The target is endoribonuclease L-PSP from Bacillota: MSIRIISTVKAPGAVGPYSQAVKAGDFLFASGQLGINPATGKLPDGAAAQAEQSLKNVGAILQDAGVSYDDVVKTTVYLSNMNDFGAVNAVYASFFKKTLPARSCVEIGKLPMNGDVEVEVVAYCK

The starting antibody Fv, numbered sequentially along each chain: VH: QVQLVQSGAEVKKPGASVKVSCKASGYNVINTLTHWVRQAPGQGLEWMGYINMGTGETKYNEKFKGKATMTSDTSASTAYMELSSLRSDDTAVYYCARQNFFGTKMDYWGQGTTVTVSS VL: DIVMTQSPSTLSASVGDRVTITCKASQSILFILAWYQQKPGKAPKLLISDASKLHSGVPSRFSGSGSGTEFTLTISSLQPDDFATYFCQQTFSSPLTFGQGTKLEIK

In silico complex, binder last:
């Protein structure tokens, strides 16, 4: 089984013992993406704005791996507050229009940096 | 039939409080947010906050923190908004509006409750 | 806070006219914008969601367009029932905010 590490400056850098993404065989496993602006290191205000930036960060990782949002087969959306689901879902829908990935959405106790949203994806690389 | 029916008009003196009710029918409230929106005479619409009808969790527009308290009775399908320490500039029509939990839109509105604060 | 600015504030028109109302957001809200109609003494009524999605039961003469920061509501041929005040609303970011309103009056 071949394993390739993905790293791009266009998404928030790894700040601990993990990779931005790992390609294993035909699948890409991306680290959960907070809505951190990679240029400023800060989160924008509000769950919708953070969802937009999170999915842009996912997009940068996908691009570096040579795939697109249409190659994503699974998403997991982590919310600090499930009442933000409607707004986050509307933003999410602007990124996933054609082939819709399988999705989980869950409320969690706390995200790093007191984030509102984190998005994790798996893509198929063929 | 989706419907929100609000309590009747109220006339209050400065310093009093008022509790407005919003009773929902025709849908299951546990999957909805109920928003409160005010409209001062001759003015536009101003979002006050919401309550999750299933969990009781609230979010307030910062402008109305300390002024408004939103509560619910899920078994009665009813949302409440209490305004405290009323002032003349609290005179307005107060609306409740439904948001489906999975959407973004306020698709059904109550008829409004006029609160008049006069000395 | 995201400021929603409508223009014009007041619009006079005749039955049969085509009218356009604009709404500008102070920052991008993607397409997460709604339009409402309000008649005197009545609650607002949803017309358009997600910038362009016509709400059930709303006549097809109403349409919406735009994304990012600029949005329009168009009424293709005014009917007597359309004289009202129109509000845009963003639901992208808390606090949710409305435009100041556009009053559409009969000429």
């Amino acid at each position: 089984m071949s394993i390739r590490i993905i790293s791009t400056v266009k998404a928030p850098g790894a700040v601990g013992p993990y990779s931005q993404a790992v390609k294993a065989g035909d699948f890409l496993f991306a680290s959960g993406q907070l809505g951190i602006n990679p240029a400023t290191g800060k989160l924008p205000d509000g769950a919708a704005a953070q969802a937009e930036q999170s999915l842009k960060n996912v997009g940068a990782i996908l691009q570096d791996a040579g795939v697109s949002y249409d190659d994503v087969v699974k998403t997991t959306v982590y919310l600090s507050n499930m009442n933000d689901f409607g707004a986050v879902n509307a933003v999410y829908a602007s990124f996933f229009k054609k082939t819709l990935p399988a999705r989980s959405c869950v409320e969690i106790g706390k995200l790093p940096m007191n984030g509102d949203v984190e998005v994790e994806v798996v893509a198929y690389c063929k | 039939q989706v419907q929100l029916v609000q309590s009747g008009a109220e006339v209050k003196k400065p310093g009093a409080s008022v509790k407005v009710s919003c009773k929902a029918s025709g849908y299951n409230v546990i999957n909805t947010l109920t928003h409160w929106v005010r409209q001062a005479p001759g003015q536009g619409l101003e979002w006050m906050g919401y309550i999750n009808m299933g969990t009781g969790e609230t979010k307030y527009n910062e402008k109305f923190k300390g002024k408004a308290t939103m509560t619910s009775d899920t078994s009665a399908s009813t949302a409440y908004m209490e305004l405290s320490s009323l002032r003349s500039d609290d005179t307005a029509v107060y609306y409740c509006a439904r948001q489906n939990f999975f959407g973004t839109k306020m698709d059904y509105w109550g008829q409004g409750t006029t609160v008049t604060v006069s000395s | 806070d995201i400021v929603m600015t409508q223009s014009p504030s007041t619009l006079s028109a005749s039955v049969g006219d085509r009218v356009t109302i604009t709404c500008k957001a102070s920052q991008s809200i993607l397409f997460i914008l709604a339009w409402y109609q309000q008649k005197p003494g009545k609650a607002p009524k949803l017309l358009i969601s997600d910038a362009s999605k016509l709400h059930s039961g709303v006549p097809s003469r109403f349409s919406g367009s735009g994304s990012g920061t600029e949005f329009t509501l168009t009424i293709s041929s005014l009917q007597p029932d359309d004289f009202a005040t129109y509000f845009c609303q963003q639901t992208f970011s808390s606090p949710l905010t409305f435009g100041q309103g556009t009053k559409l009056e009969i000429k």

All structures and effects on binding here are computed rather than measured, and reflect how a structure prediction model judges the interface.

The first design carries heavy-chain N52→S and F102→S, and predicted binding is greatly reduced. In the starting Fv, N52 in CDR-H2 hydrogen-bonds to and rests against target N83, while F102 in CDR-H3 lies against target F85. With two serines, the model finds no reliable placement. Lost reach and lost nonpolar surface could both contribute. The start remains the running best.

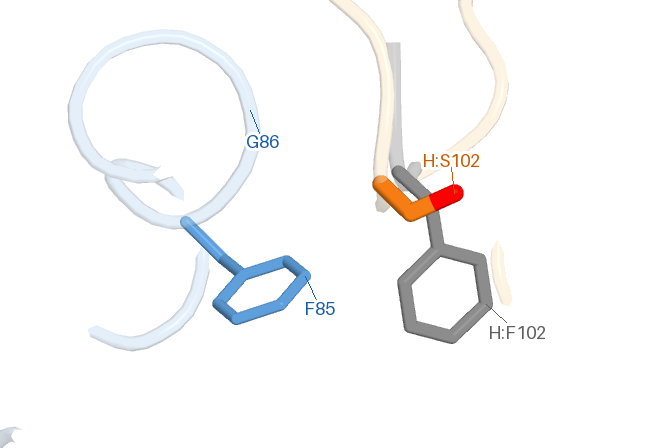
Heavy-chain F102→S near target F85 and G86, with the old side chain gray, the new one orange and target residues blue. The close-ups each come from a single predicted structure, whose polar contacts are dashed; the text goes by what most predictions agree on, which may be fewer bonds.

Heavy-chain N52→Q with light-chain L30→G also sharply reduces predicted binding. Glutamine keeps the amide that meets target N83 but holds it one carbon farther out. Glycine removes the CDR-L1 side chain that covers target E52 and V91. The binding mode becomes uncertain, and either mutation could be responsible.

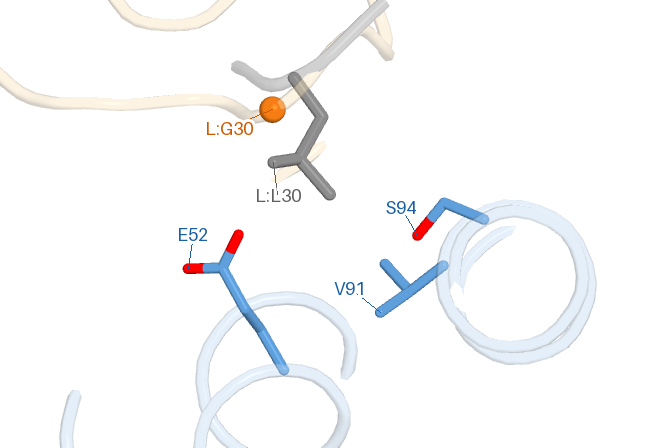
Light-chain L30→G beside target E52, V91 and S94.

The next design pairs heavy-chain F101→I with F102→W, and predicted binding is improved. F101 lies across target M82, N83 and F85, whereas I101 makes a backbone-to-backbone hydrogen bond with target G86. W102 keeps the contact with target F85 and extends to M82. Heavy-chain L33 and T104 gain contacts with target N83 and G86, respectively, and heavy-chain E57 no longer sits near the like charge of target E107. The smaller residue may let the loop settle while the indole covers more nonpolar surface. Both mutations enter the running best.

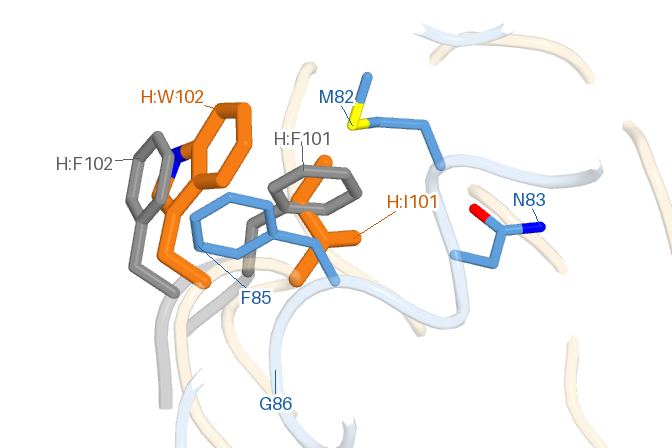
Heavy-chain F101→I and F102→W with target M82, N83, F85 and G86.

With heavy-chain W102→Y and light-chain I32→W, predicted binding is greatly reduced. In the running best, W102 spans target M82 and F85, and I32 sits against target A90. The variant has no dependable pose. Tyrosine offers less nonpolar surface, and tryptophan may be too bulky beside the target helix, but these effects are not separated.

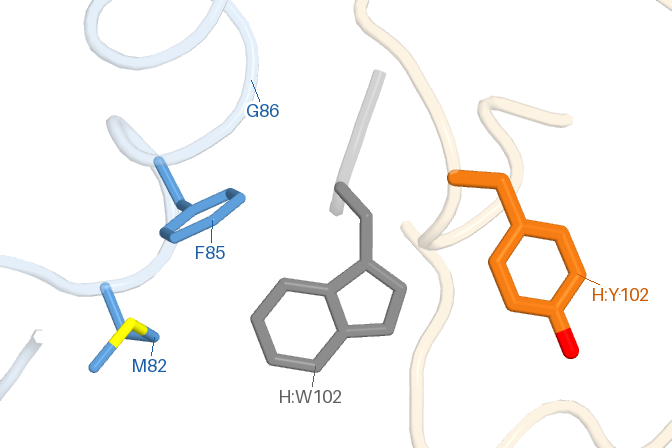
Heavy-chain W102→Y, overlaid on the earlier pose, with target M82, F85 and G86.

Combining heavy-chain W102→S with light-chain L30→E reduces predicted binding by a wide margin. Serine gives up the ring that covers target M82 and F85, and glutamate puts an acid where leucine meets target E52 and V91. Lost packing and charge repulsion are plausible causes, though the model cannot place this variant with confidence.

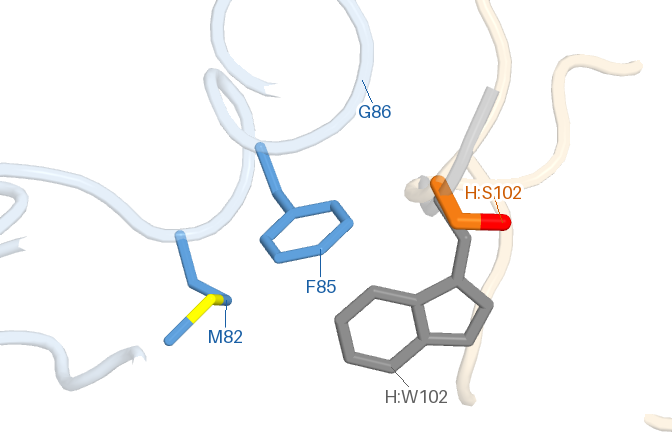
Heavy-chain W102→S, superimposed on the earlier pose, near target M82, F85 and G86.

Heavy-chain E57→T and light-chain L30→N leave predicted binding essentially unchanged. E57 hydrogen-bonds to target N81 and N83, and threonine keeps only the bond to N83. N30 trades leucine's packing against target E52 and V91 for a hydrogen bond to E52. Elsewhere, light-chain S93 gains a bond to the backbone of target D45, while heavy-chain T104 loses contact with target G86. Gains and losses appear to balance, and neither mutation is carried forward.

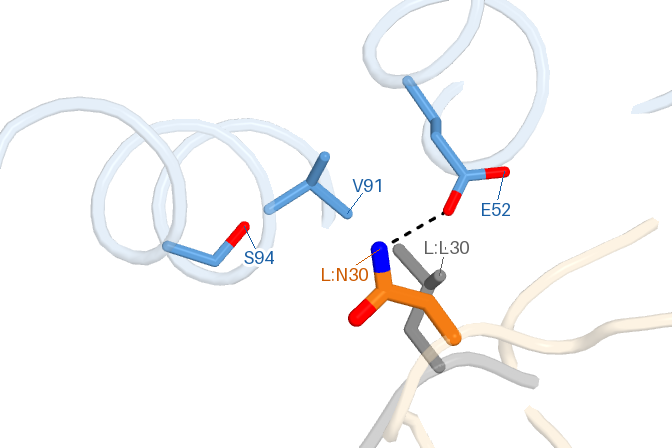
Light-chain L30→N with target E52, V91 and S94.

When heavy-chain E57→N accompanies light-chain T91→W, predicted binding is reduced. The shorter N57 loses the hydrogen bonds to target N81 and N83 and only grazes N83. In CDR-L3, T91 brushes target A87, and the much larger tryptophan adds just a glancing contact with target A48. Light-chain I32 also loses its packing against target A90. The added bulk seems to offer little in return for these losses, and the running best stands.

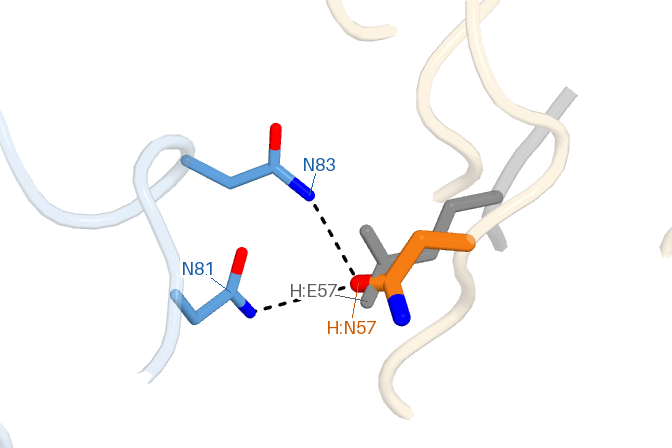
Heavy-chain E57→N beside target N81 and N83.

Light-chain I32→L and S93→R together improve predicted binding. S93 has no consistent partner, whereas arginine reaches target D45 and G46 and forms a salt bridge with D45. L32 exchanges isoleucine's packing against target A90 for slight contacts with A48, A87, A90 and V91, and light-chain L30 loses its contact with target V91. The new charge pair is the likelier source of the gain, although no design isolates it. This becomes the running best.

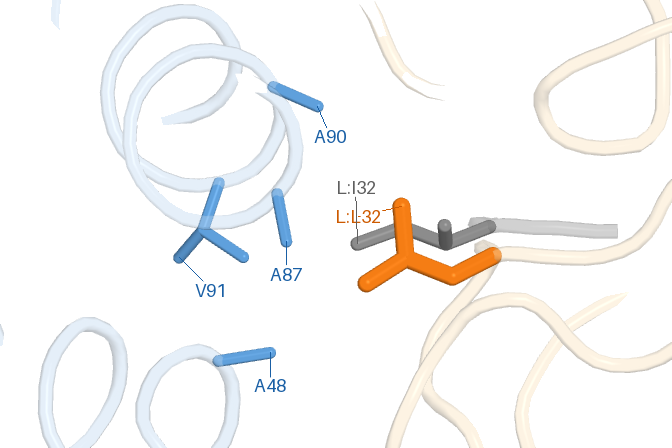
Light-chain I32→L among target A48, A87, A90 and V91.

A design with heavy-chain L33→N and I101→Y has greatly reduced predicted binding. In the running best, L33 in CDR-H1 leans on target N83, and I101 contacts target M82 and N83 while keeping its backbone bond to G86. No trustworthy pose emerges for the variant. Tyrosine may crowd the loop, and asparagine may be a poor substitute for leucine's nonpolar surface.

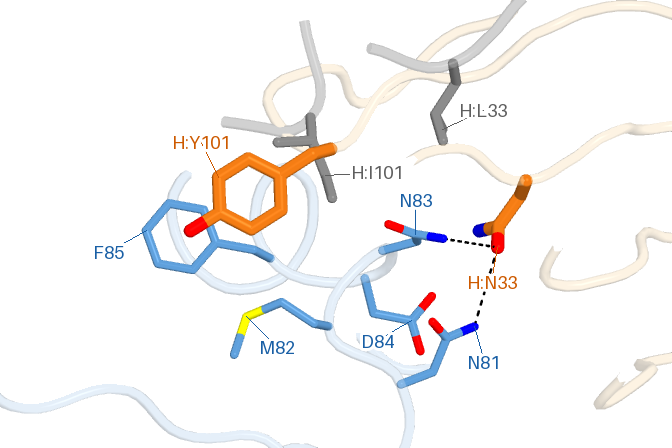
Heavy-chain I101→Y and L33→N with target N81, M82, N83, D84 and F85.

Heavy-chain E57→Q comes with light-chain S94→Y, and predicted binding is improved. Glutamine keeps the hydrogen bond to target N83 and drops the one to N81. Tyrosine lightly touches target N83 and D84, where serine has no stable contact. Removing a negative charge near an acidic surface may help, as may filling space at the rim, but these small contact changes do not clearly explain the gain. Both mutations join the running best.

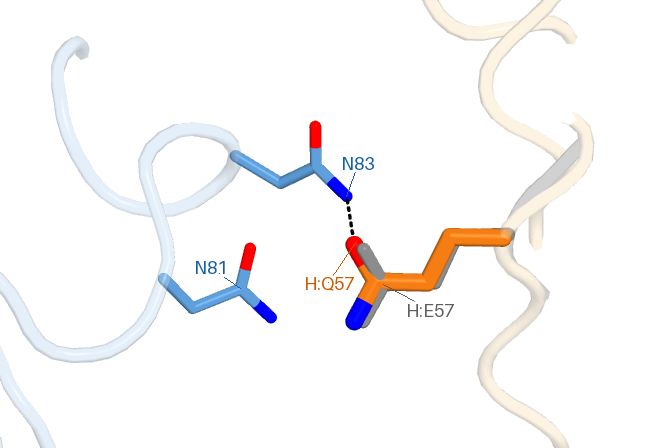
Heavy-chain E57→Q next to target N81 and N83.

Pairing heavy-chain W102→Y with light-chain F31→P reduces predicted binding. Tyrosine retains target F85 but loses M82, and proline gives up phenylalanine's contacts with target A90 and S94. Light-chain L32 settles more closely against target A87, A90 and V91, apparently too little to replace the lost aromatic coverage.

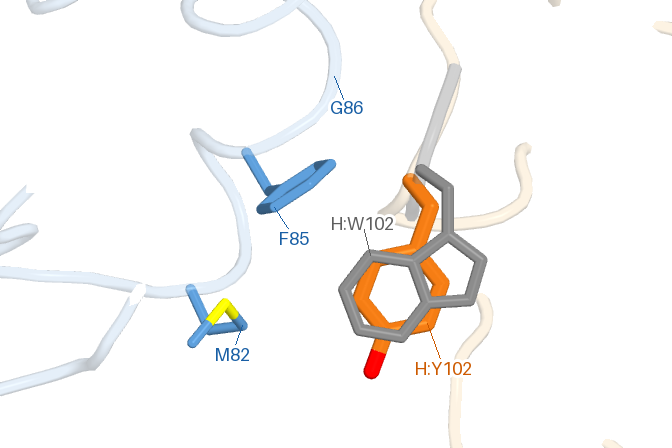
Heavy-chain W102→Y beside target M82, F85 and G86.

For heavy-chain L33→K with light-chain F31→R, predicted binding is greatly reduced. K33 still contacts target N83 and adds a salt bridge to D84, but R31 loses the hold on target A90 and S94. The interface also rearranges: heavy-chain T32, N52 and K59 gain polar contacts with target N83, N81 and D45, respectively, while heavy-chain Y50 and Q57 lose their hydrogen bonds to N83 and Y50 its packing too. The new salt bridges seem not to compensate for the disturbed network and the missing ring.

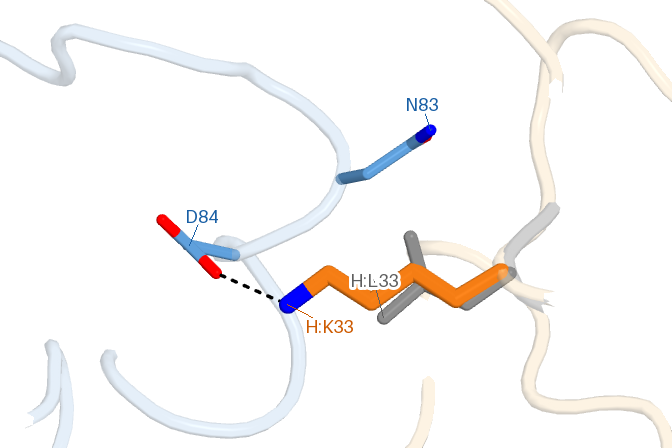
Heavy-chain L33→K near target N83 and D84, with the old binder overlaid on the new pose.

With heavy-chain G103→S and light-chain F31→Y, predicted binding is about the same. G103 skims target G86 and A87, and serine skims only G86. Y31 preserves the packing against target A90 and S94 and adds a hydrogen bond to the A90 backbone, while light-chain L32 gains packing against target A87 and A90. The extra contacts bring no evident net benefit, so the running best is kept.

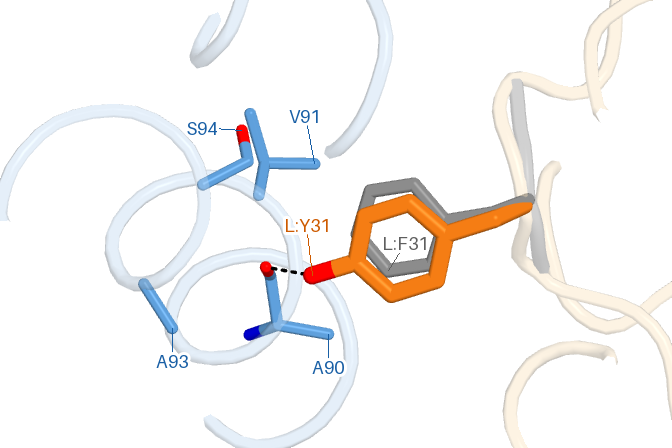
Light-chain F31→Y with target A90, V91, A93 and S94.

Heavy-chain L33→T plus light-chain R93→K steeply reduces predicted binding. The original residues provide packing against target N83 and the salt bridge to target D45, and the variant cannot be placed reliably. Lysine keeps the charge but lacks arginine's reach and broad hydrogen-bonding group, while threonine is shorter and more polar than leucine. Either change could account for the loss.

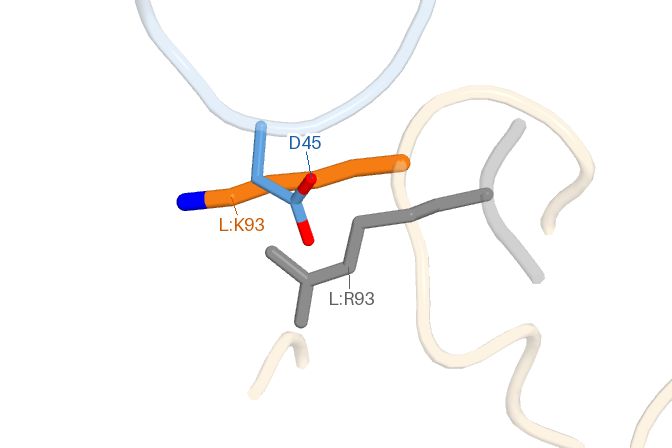
Light-chain R93→K beside target D45.

The best design overall carries heavy-chain E57→Q, F101→I and F102→W with light-chain I32→L, S93→R and S94→Y, and its predicted binding is greatly improved over the start. Its sequence is: VH: QVQLVQSGAEVKKPGASVKVSCKASGYNVINTLTHWVRQAPGQGLEWMGYINMGTGQTKYNEKFKGKATMTSDTSASTAYMELSSLRSDDTAVYYCARQNIWGTKMDYWGQGTTVTVSS VL: DIVMTQSPSTLSASVGDRVTITCKASQSILFLLAWYQQKPGKAPKLLISDASKLHSGVPSRFSGSGSGTEFTLTISSLQPDDFATYFCQQTFRYPLTFGQGTKLEIK

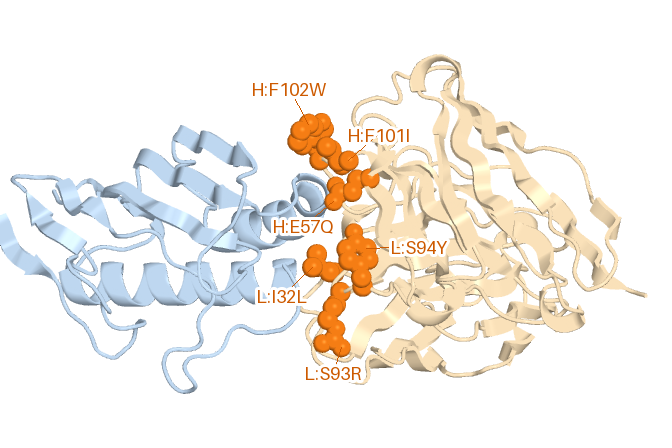
The whole final complex, with the target pale blue, the binder pale orange and side chains that differ from the start as orange spheres.

Against this target, the predictions favor a broad aromatic at heavy-chain 102, preferably tryptophan, covering target M82 and F85. Next to it they favor isoleucine over a ring at heavy-chain 101, with its backbone bonded to target G86 and heavy-chain T104 packed alongside. Target N83 is best served by hydrogen bonds from heavy-chain Y50, N52 and Q57, backed by the nonpolar heavy-chain L33.

On the light chain, the predictions favor arginine at 93 opposite target D45 and phenylalanine or tyrosine at 31 over target A90 and S94. Light-chain F92 covers target A48 and A49, though it is never varied, and light-chain 30 appears to accept leucine or asparagine beside target E52.

Because the mutations come in pairs, the cautions are provisional. The predictions disfavor serine or tyrosine at heavy-chain 102, replacing heavy-chain L33 or N52, glycine or an acid at light-chain 30, losing the ring at light-chain 31, and tryptophan at light-chain 32 or 91.